The starting design is a 116-residue nanobody directed at a bacterial HEPN domain-containing protein, and it has no reliably predicted position on that target. Every structure here is computed, as is every judgment that a mutation raises, lowers or preserves binding; nothing is measured.

Target: MTSEQEALIAKAERSLAAAKTLHAEKHPDFAISRLYYAMFYLAEALLLGDGLTFSRHSAVIAAFGKHFAKTARLPAEYHLFLREAQDMRNLGDYDTGATLTEADSAEQLRRADDFLQVAQRFLDDMSKR

Starting nanobody: QVQLQESGGGLVQAGGSLRLSCAASGNISKRAFMGWYRQAPGKEREFVAGILRDDTEYADSVKGRFTISRDNAKNTVYLQMNSLKPEDTAVYYCAARNERASSYYWGQGTQVTVSS

Modelled complex:
Amino acid sequence: MTSEQEALIAKAERSLAAAKTLHAEKHPDFAISRLYYAMFYLAEALLLGDGLTFSRHSAVIAAFGKHFAKTARLPAEYHLFLREAQDMRNLGDYDTGATLTEADSAEQLRRADDFLQVAQRFLDDMSKR
Amino acid sequence: QVQLQESGGGLVQAGGSLRLSCAASGNISKRAFMGWYRQAPGKEREFVAGILRDDTEYADSVKGRFTISRDNAKNTVYLQMNSLKPEDTAVYYCAARNERASSYYWGQGTQVTVSS
């Protein structure tokens, strides 16, 4: 991994750790926001391994789907996880009528932790090449 | 351990329909991701459709023509393929992954051939 990829993984790890605390403190909407960023930083780190960077969140998410999920380089559900995390973050940030639950943040926590482990393994395997 | 068995492949004329089935056995979670990939001769394997709980995703090339669905009681996923084109000719593979597993389980594949 490059130093830029290591920095993105570290940001993902810090975001996941913050989300665990927020979830344990019964703040599922704040936890879900951090879990989105955890997954987003993982997607950026993976794309950077292909020499790809983007300035917009939508471009990162679309490129991750195109280059990793649809090609089976990673399991396709990580693109679904990332898209759902974005949708849930948007609901928590903008829609005062929506209620994000502790069950929602618990599920997103499991997804982000799973994605972190898979992304690290993928990047470690590429570094051995 | 998870085993996947595909069925429903075959030869069909362009514009026709087929329904693929994939029965999962072993320690498969009802929350597992299940999906379909395909590989045409001389091409890389590509994603076709996937289902995770009630959420579905489709490749752009099949959206509107193919429908994925799941019967949790039977641990079976289906791919309804309508308006088939010769470009859909490939070996179709079922894939499944339990939460926290590091890789997919794969079926052996079923051939779909769409003639002009």

Residues are numbered sequentially along each chain, without an antibody numbering scheme. All mutations are in the nanobody, the binder.

## Variant 1: Y104W

With Y104W, predicted binding deteriorates relative to the starting design. This CDR3 mutation trades a phenol for a larger indole, but neither version docks convincingly, so contacts cannot explain the loss.

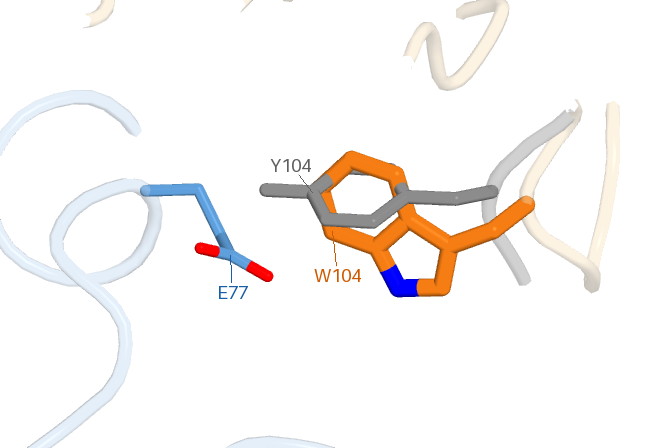
Y104W near target E77, with the old binder laid onto the new pose; the old side chain is gray, the new one orange and the target blue. Only one of the repeated predictions is pictured each time, with dashes for its possible hydrogen bonds; the discussion ignores those that don't recur across predictions.

## Variant 2: L52E, D55W, S102L

Together, L52E, D55W and S102L hurt predicted binding. CDR2 gains a bulky ring and has an acid relocated, while CDR3 gains a leucine. The placement stays uncertain, and no single mutation can be blamed.

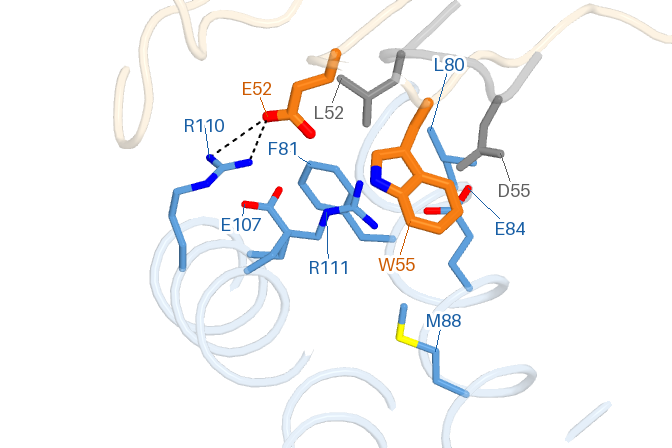
L52E and D55W, with target residues including L80, F81 and E84.

## Variant 3: R97K, E99P

According to the prediction, R97K and E99P make the binder worse at holding the target. In CDR3, lysine keeps a positive charge, while proline removes a negative one and restricts the backbone. Again there is no trustworthy pose to interpret.

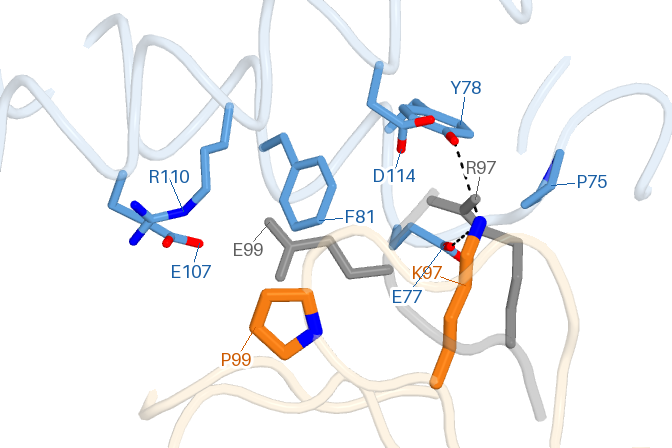
R97K and E99P, with target residues including E77, E107 and D114.

## Variant 4: D55L

Following D55L, the complex shows greatly improved predicted binding. A defined pose emerges, with this CDR2 leucine lying against target R83 and E84. Both are charged at the tip but have hydrocarbon stems that a leucine can cover, whereas aspartate may have been repelled by E84. This becomes the best design so far.

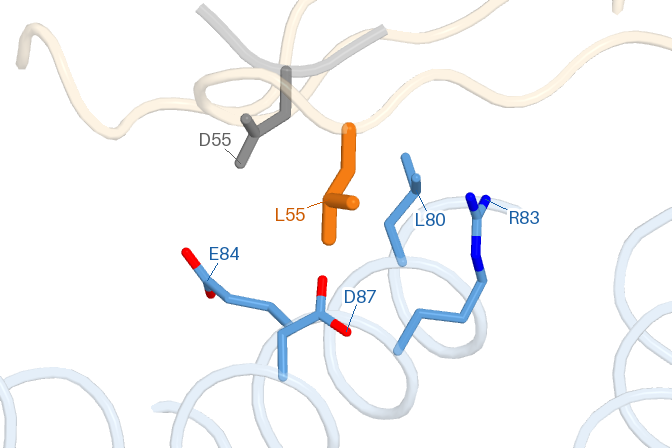
D55L among target L80, R83, E84 and D87.

## Variant 5: L52I, R53E, R97N

Carrying L52I, R53E and R97N, the binder is severely impaired in predicted binding compared with the best design so far. I52 keeps the leucine's contacts with target L80, F81 and E84 but loses R111. R53 formed salt bridges with target E84 and E107, whereas E53 sets a negative charge beside E84.

In CDR3, N97 gives up arginine's bridges to target E77 and D114 and its hydrogen bond to Y78, bonding to E107 instead. The charge reversal is a plausible culprit, though it is not isolated.

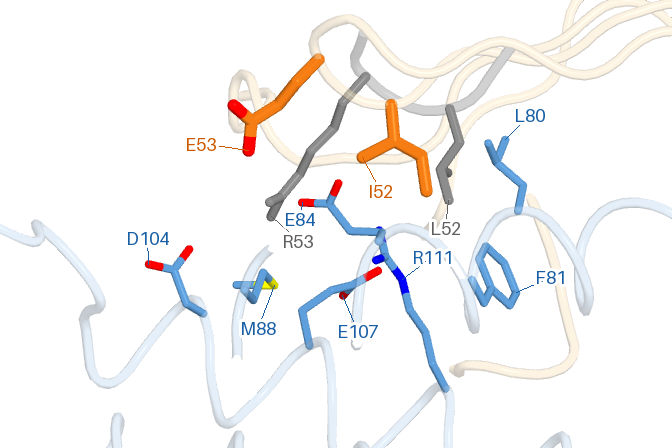
L52I and R53E, with target residues including F81, E84 and E107.

## Variant 6: E57D

For E57D, the computed result is a gain in binding. The shorter CDR2 acid retains the salt bridge to target R83, the hydrogen bond to H79 and the packing against H79 and L80. It now touches target K70 too, as does the binder's framework residue F47.

Losing one methylene may let the same polar bonds form with a snugger fit, even though binder E99 loses its bridge to target R110. D57 is carried forward.

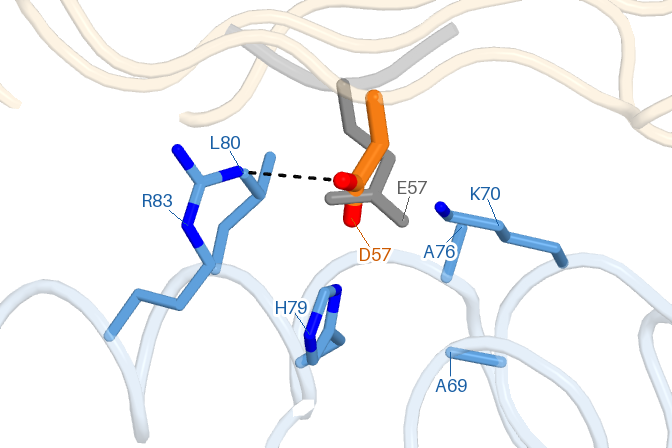
E57D with target K70, H79, L80 and R83.

## Variant 7: F33Y, R100S

With F33Y and R100S, predicted binding improves. In CDR1, tyrosine rests on target E77 and L80 just as phenylalanine did. In CDR3, R100 lay against target R110, while serine makes no lasting contact. Target K70 exchanges its contacts with binder F47 and D57 for a salt bridge to D60.

Separating two arginines could help, as could a hydroxyl at a partly polar site, but the effects cannot be told apart here. Both mutations are kept.

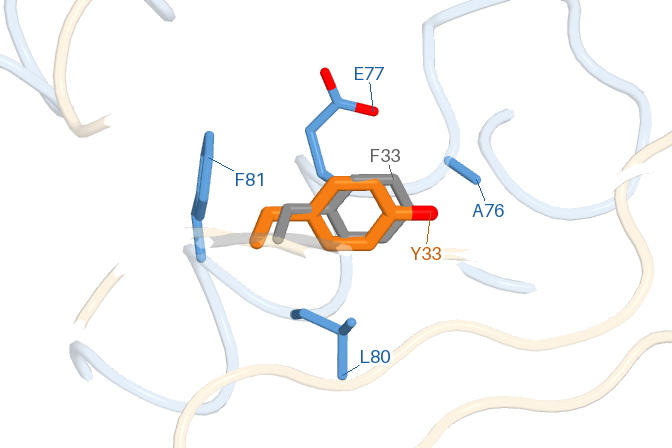
F33Y beside target A76, E77, L80 and F81.

## Variant 8: Y58D

The Y58D mutation is about neutral for predicted binding. Tyrosine and aspartate both merely graze target K70, which may be why such different side chains are interchangeable. The best design so far keeps Y58.

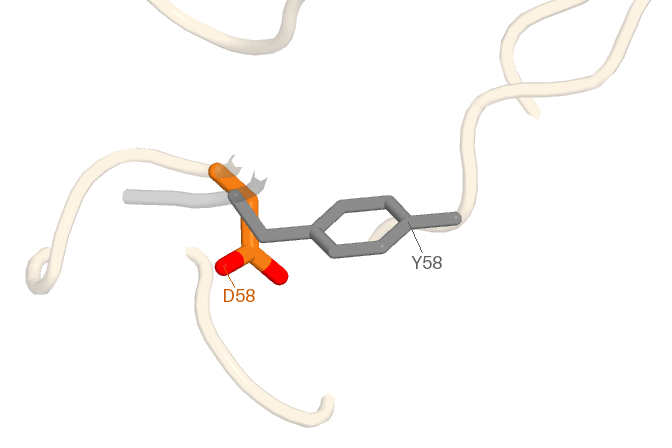
Y58D, with no target residue close enough to be drawn.

## Variant 9: Y33F, D57E

According to the prediction, Y33F and D57E loosen the binder's hold on the target. Both restore starting residues. F33 still covers target E77 and L80, and E57 still bonds to H79 and R83, although binder L52 loses touch with target R111. The loss agrees with the earlier preference for aspartate at 57, but the similar contacts explain little.

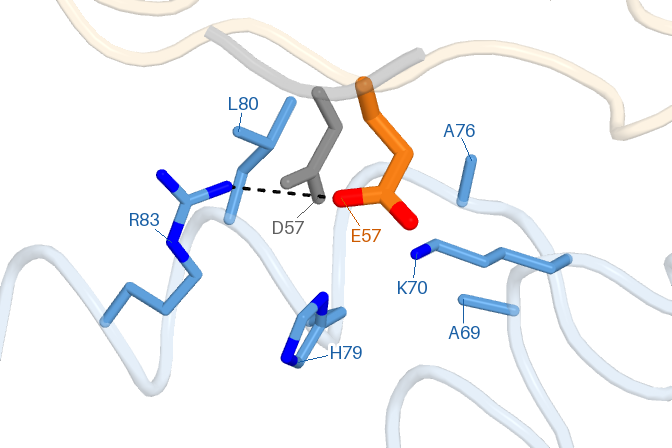
D57E with target K70, H79, L80 and R83.

## Variant 10: R97P, A101V

Following R97P and A101V, the complex shows essentially unchanged predicted binding. Proline only brushes target E77, giving up arginine's bridges to E77 and D114, its hydrogen bond to Y78 and its packing on F81. Position 101 has no stable contact either way.

Other contacts shift, perhaps in compensation: binder Y33 reaches target F81, and binder R31 switches its salt bridge from target E107 to E84. Even a well-connected residue like R97 can apparently be replaceable. Neither mutation is kept.

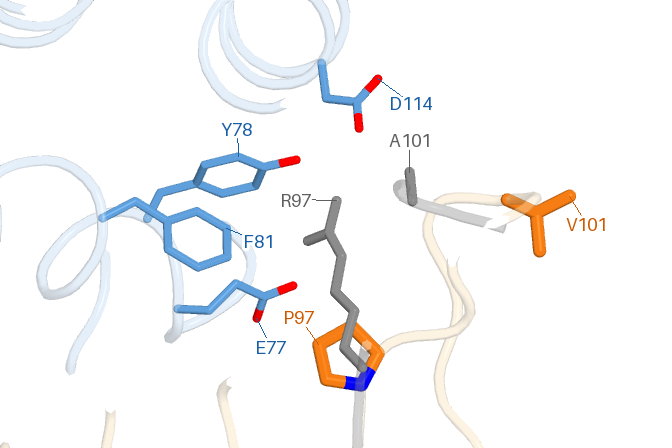
R97P and A101V, with target E77, Y78, F81 and D114.

## Variant 11: G50S, R53K, L55V

Carrying G50S, R53K and L55V, the binder is far weaker in predicted binding, and its pose becomes unreliable. Previously, G50 skimmed target L80, R53 bridged E84, D104 and E107, and L55 covered R83 and E84. Serine adds bulk, lysine offers fewer hydrogen bonds and valine has less reach. Any of these modest CDR2 changes might spoil the fit.

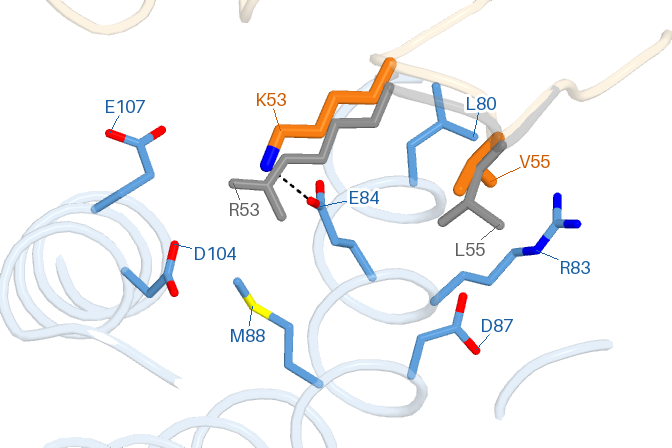
L55V and R53K, with target residues including R83, E84, D104 and E107.

## Variant 12: L52D

For L52D, the computed result is a large loss of binding. Leucine nestled against target L80, F81, E84 and R111; with aspartate, no dependable pose remains. A charged group probably fares badly against two hydrophobic side chains, especially with another acid alongside.

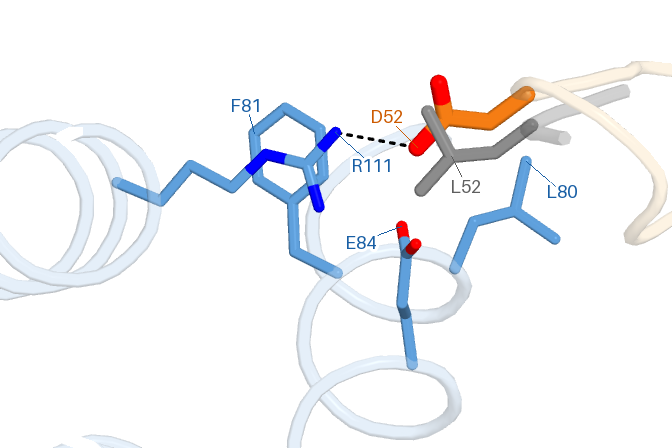
L52D with target L80, F81, E84 and R111.

## Variant 13: S103D

With S103D, predicted binding stays about the same. Neither residue engages the target consistently from this CDR3 position, and losing the bridge from binder D60 to target K70 has no evident cost. S103 stays in the best design so far.

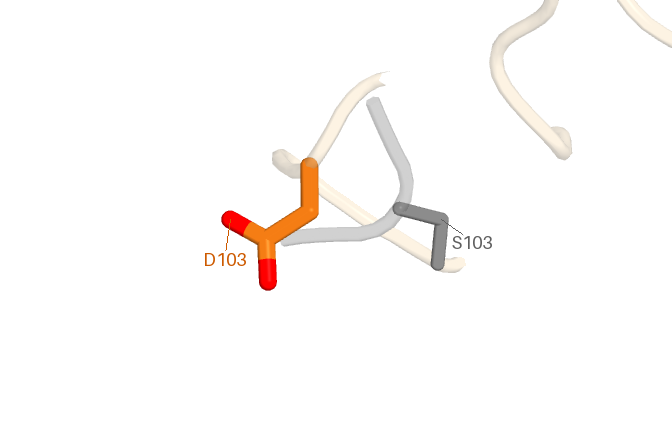
S103D, with no target residue near enough to be drawn.

## Variant 14: Y33F, T56L, A101G

Combined, Y33F, T56L and A101G hurt predicted binding. F33 keeps the ring contacts with target E77 and L80, L56 preserves the backbone hydrogen bond to R83, and G101 makes a glancing new contact with D114. Binder R31 and D60 lose their bridges to target E107 and K70, respectively.

Y33F also featured in the loss in variant 9, hinting that the hydroxyl matters, but neither variant tests it alone.

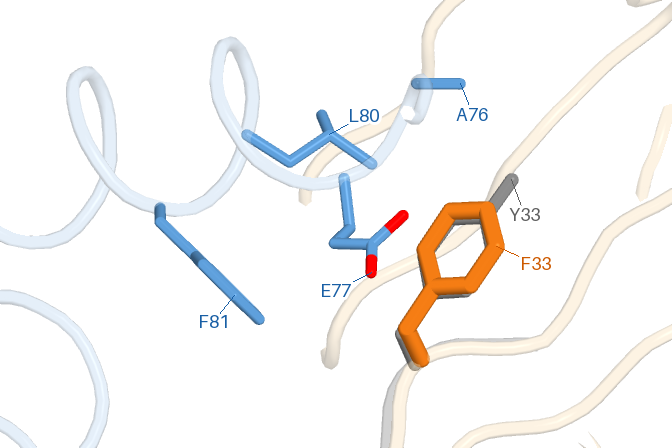
Y33F beside target A76, E77, L80 and F81.

## Variant 15: L55Q

According to the prediction, L55Q makes the binder much worse at holding the target. Glutamine still touches target R83 and adds hydrogen bonds to R83 and D87, but leucine's packing on E84 disappears, as does the bond from binder R97 to target Y78. Exposed hydrogen bonds compete with water, so they may be poor payment for lost nonpolar packing.

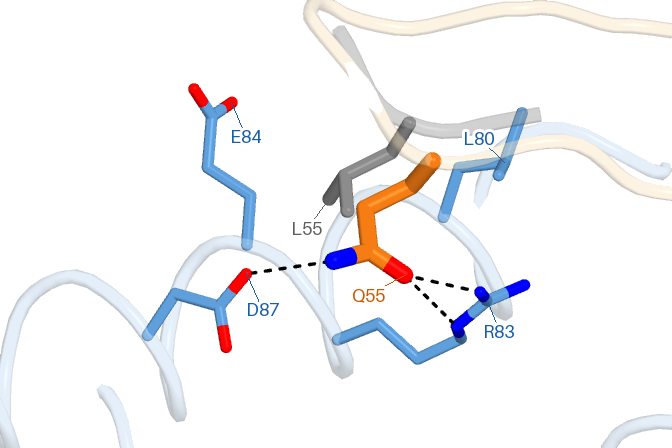
L55Q among target L80, R83, E84 and D87.

## Variant 16: Y58D, E99K, S103D

Following Y58D, E99K and S103D, the complex shows improved predicted binding. D58 still only grazes target K70, and D103 has no lasting contact. E99 sat against target E107, acid beside acid, whereas K99 lightly touches E107 and R110. Binder D57 regains contact with target K70, while R31 and D60 lose their salt bridges to E107 and K70 and L52 slips off R111.

Since Y58D and S103D were each neutral alone, relief of repulsion by E99K is the likeliest explanation, though a joint effect is possible. All three are carried forward.

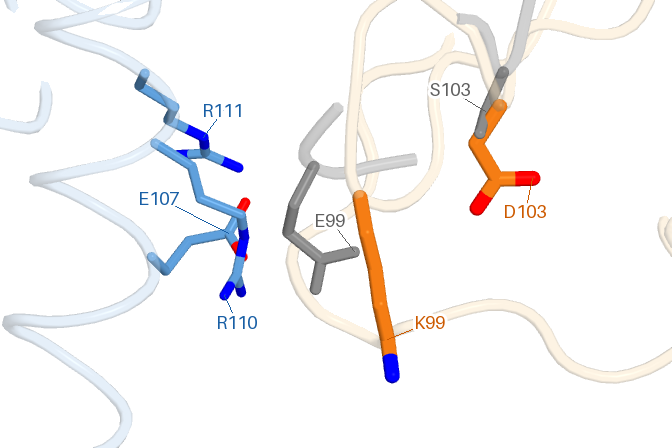
E99K and S103D, with target E107, R110 and R111.

## Variant 17: Y33R

Carrying Y33R, the binder is sharply impaired in predicted binding. Tyrosine lay across target E77 and L80, and with arginine the pose is no longer credible. Although arginine could in principle pair with E77, the site seems to need an aromatic ring against L80.

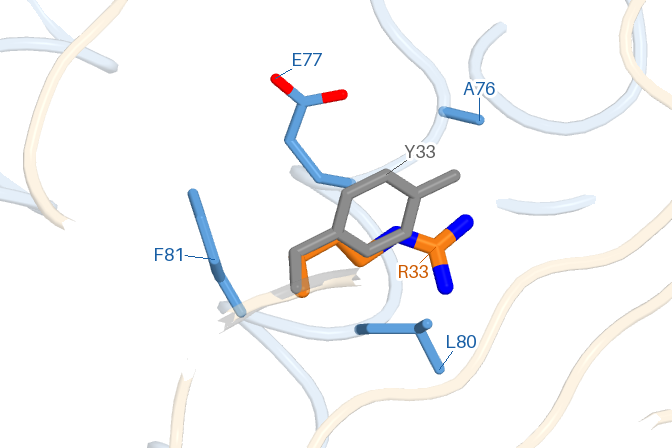
Y33R near target E77, L80 and F81, with the variant laid onto the earlier design's pose.

## The best design

Variant 16 is the best overall, combining F33Y, D55L, E57D, Y58D, E99K, R100S and S103D. It has a confidently modelled interface and far better predicted binding than the start.

Final nanobody: QVQLQESGGGLVQAGGSLRLSCAASGNISKRAYMGWYRQAPGKEREFVAGILRDLTDDADSVKGRFTISRDNAKNTVYLQMNSLKPEDTAVYYCAARNKSASDYYWGQGTQVTVSS

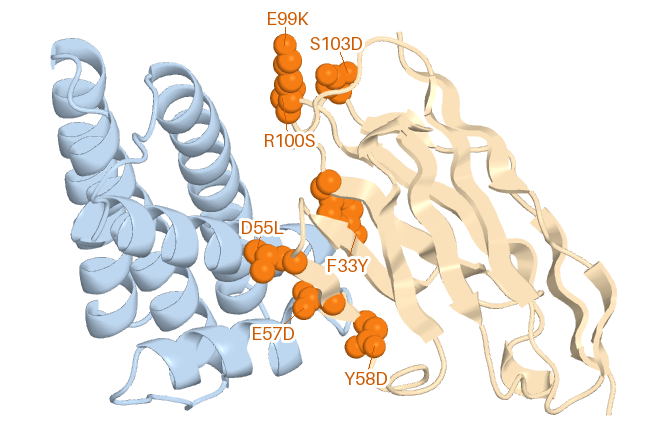
The final complex, with the target pale blue, the binder pale orange and side chains that differ from the start as orange spheres.

## What this target wants

The predictions favor a nonpolar core against the target's helical stretch from A76 to E84. The binder supplies an aromatic ring at 33, probably best as tyrosine, over target E77 and L80. Leucine at 52 covers L80, F81 and E84, and leucine at 55 covers R83 and E84.

Around that core, they favor complementary charges. A short acid at binder position 57 meets target K70, H79 and R83, beside a backbone hydrogen bond from T56 to R83. Binder R31 and R53 pair with target D104 and E84, respectively. R97 bridges target E77 and D114 but appears replaceable, and binder positions 58 and 103 tolerate an acid.

The predictions argue against arginine at 33, aspartate at 52, and aspartate or glutamine at 55. More tentatively, they disfavor acids at 53 and 99, where the binder faces the target's own E84 and E107.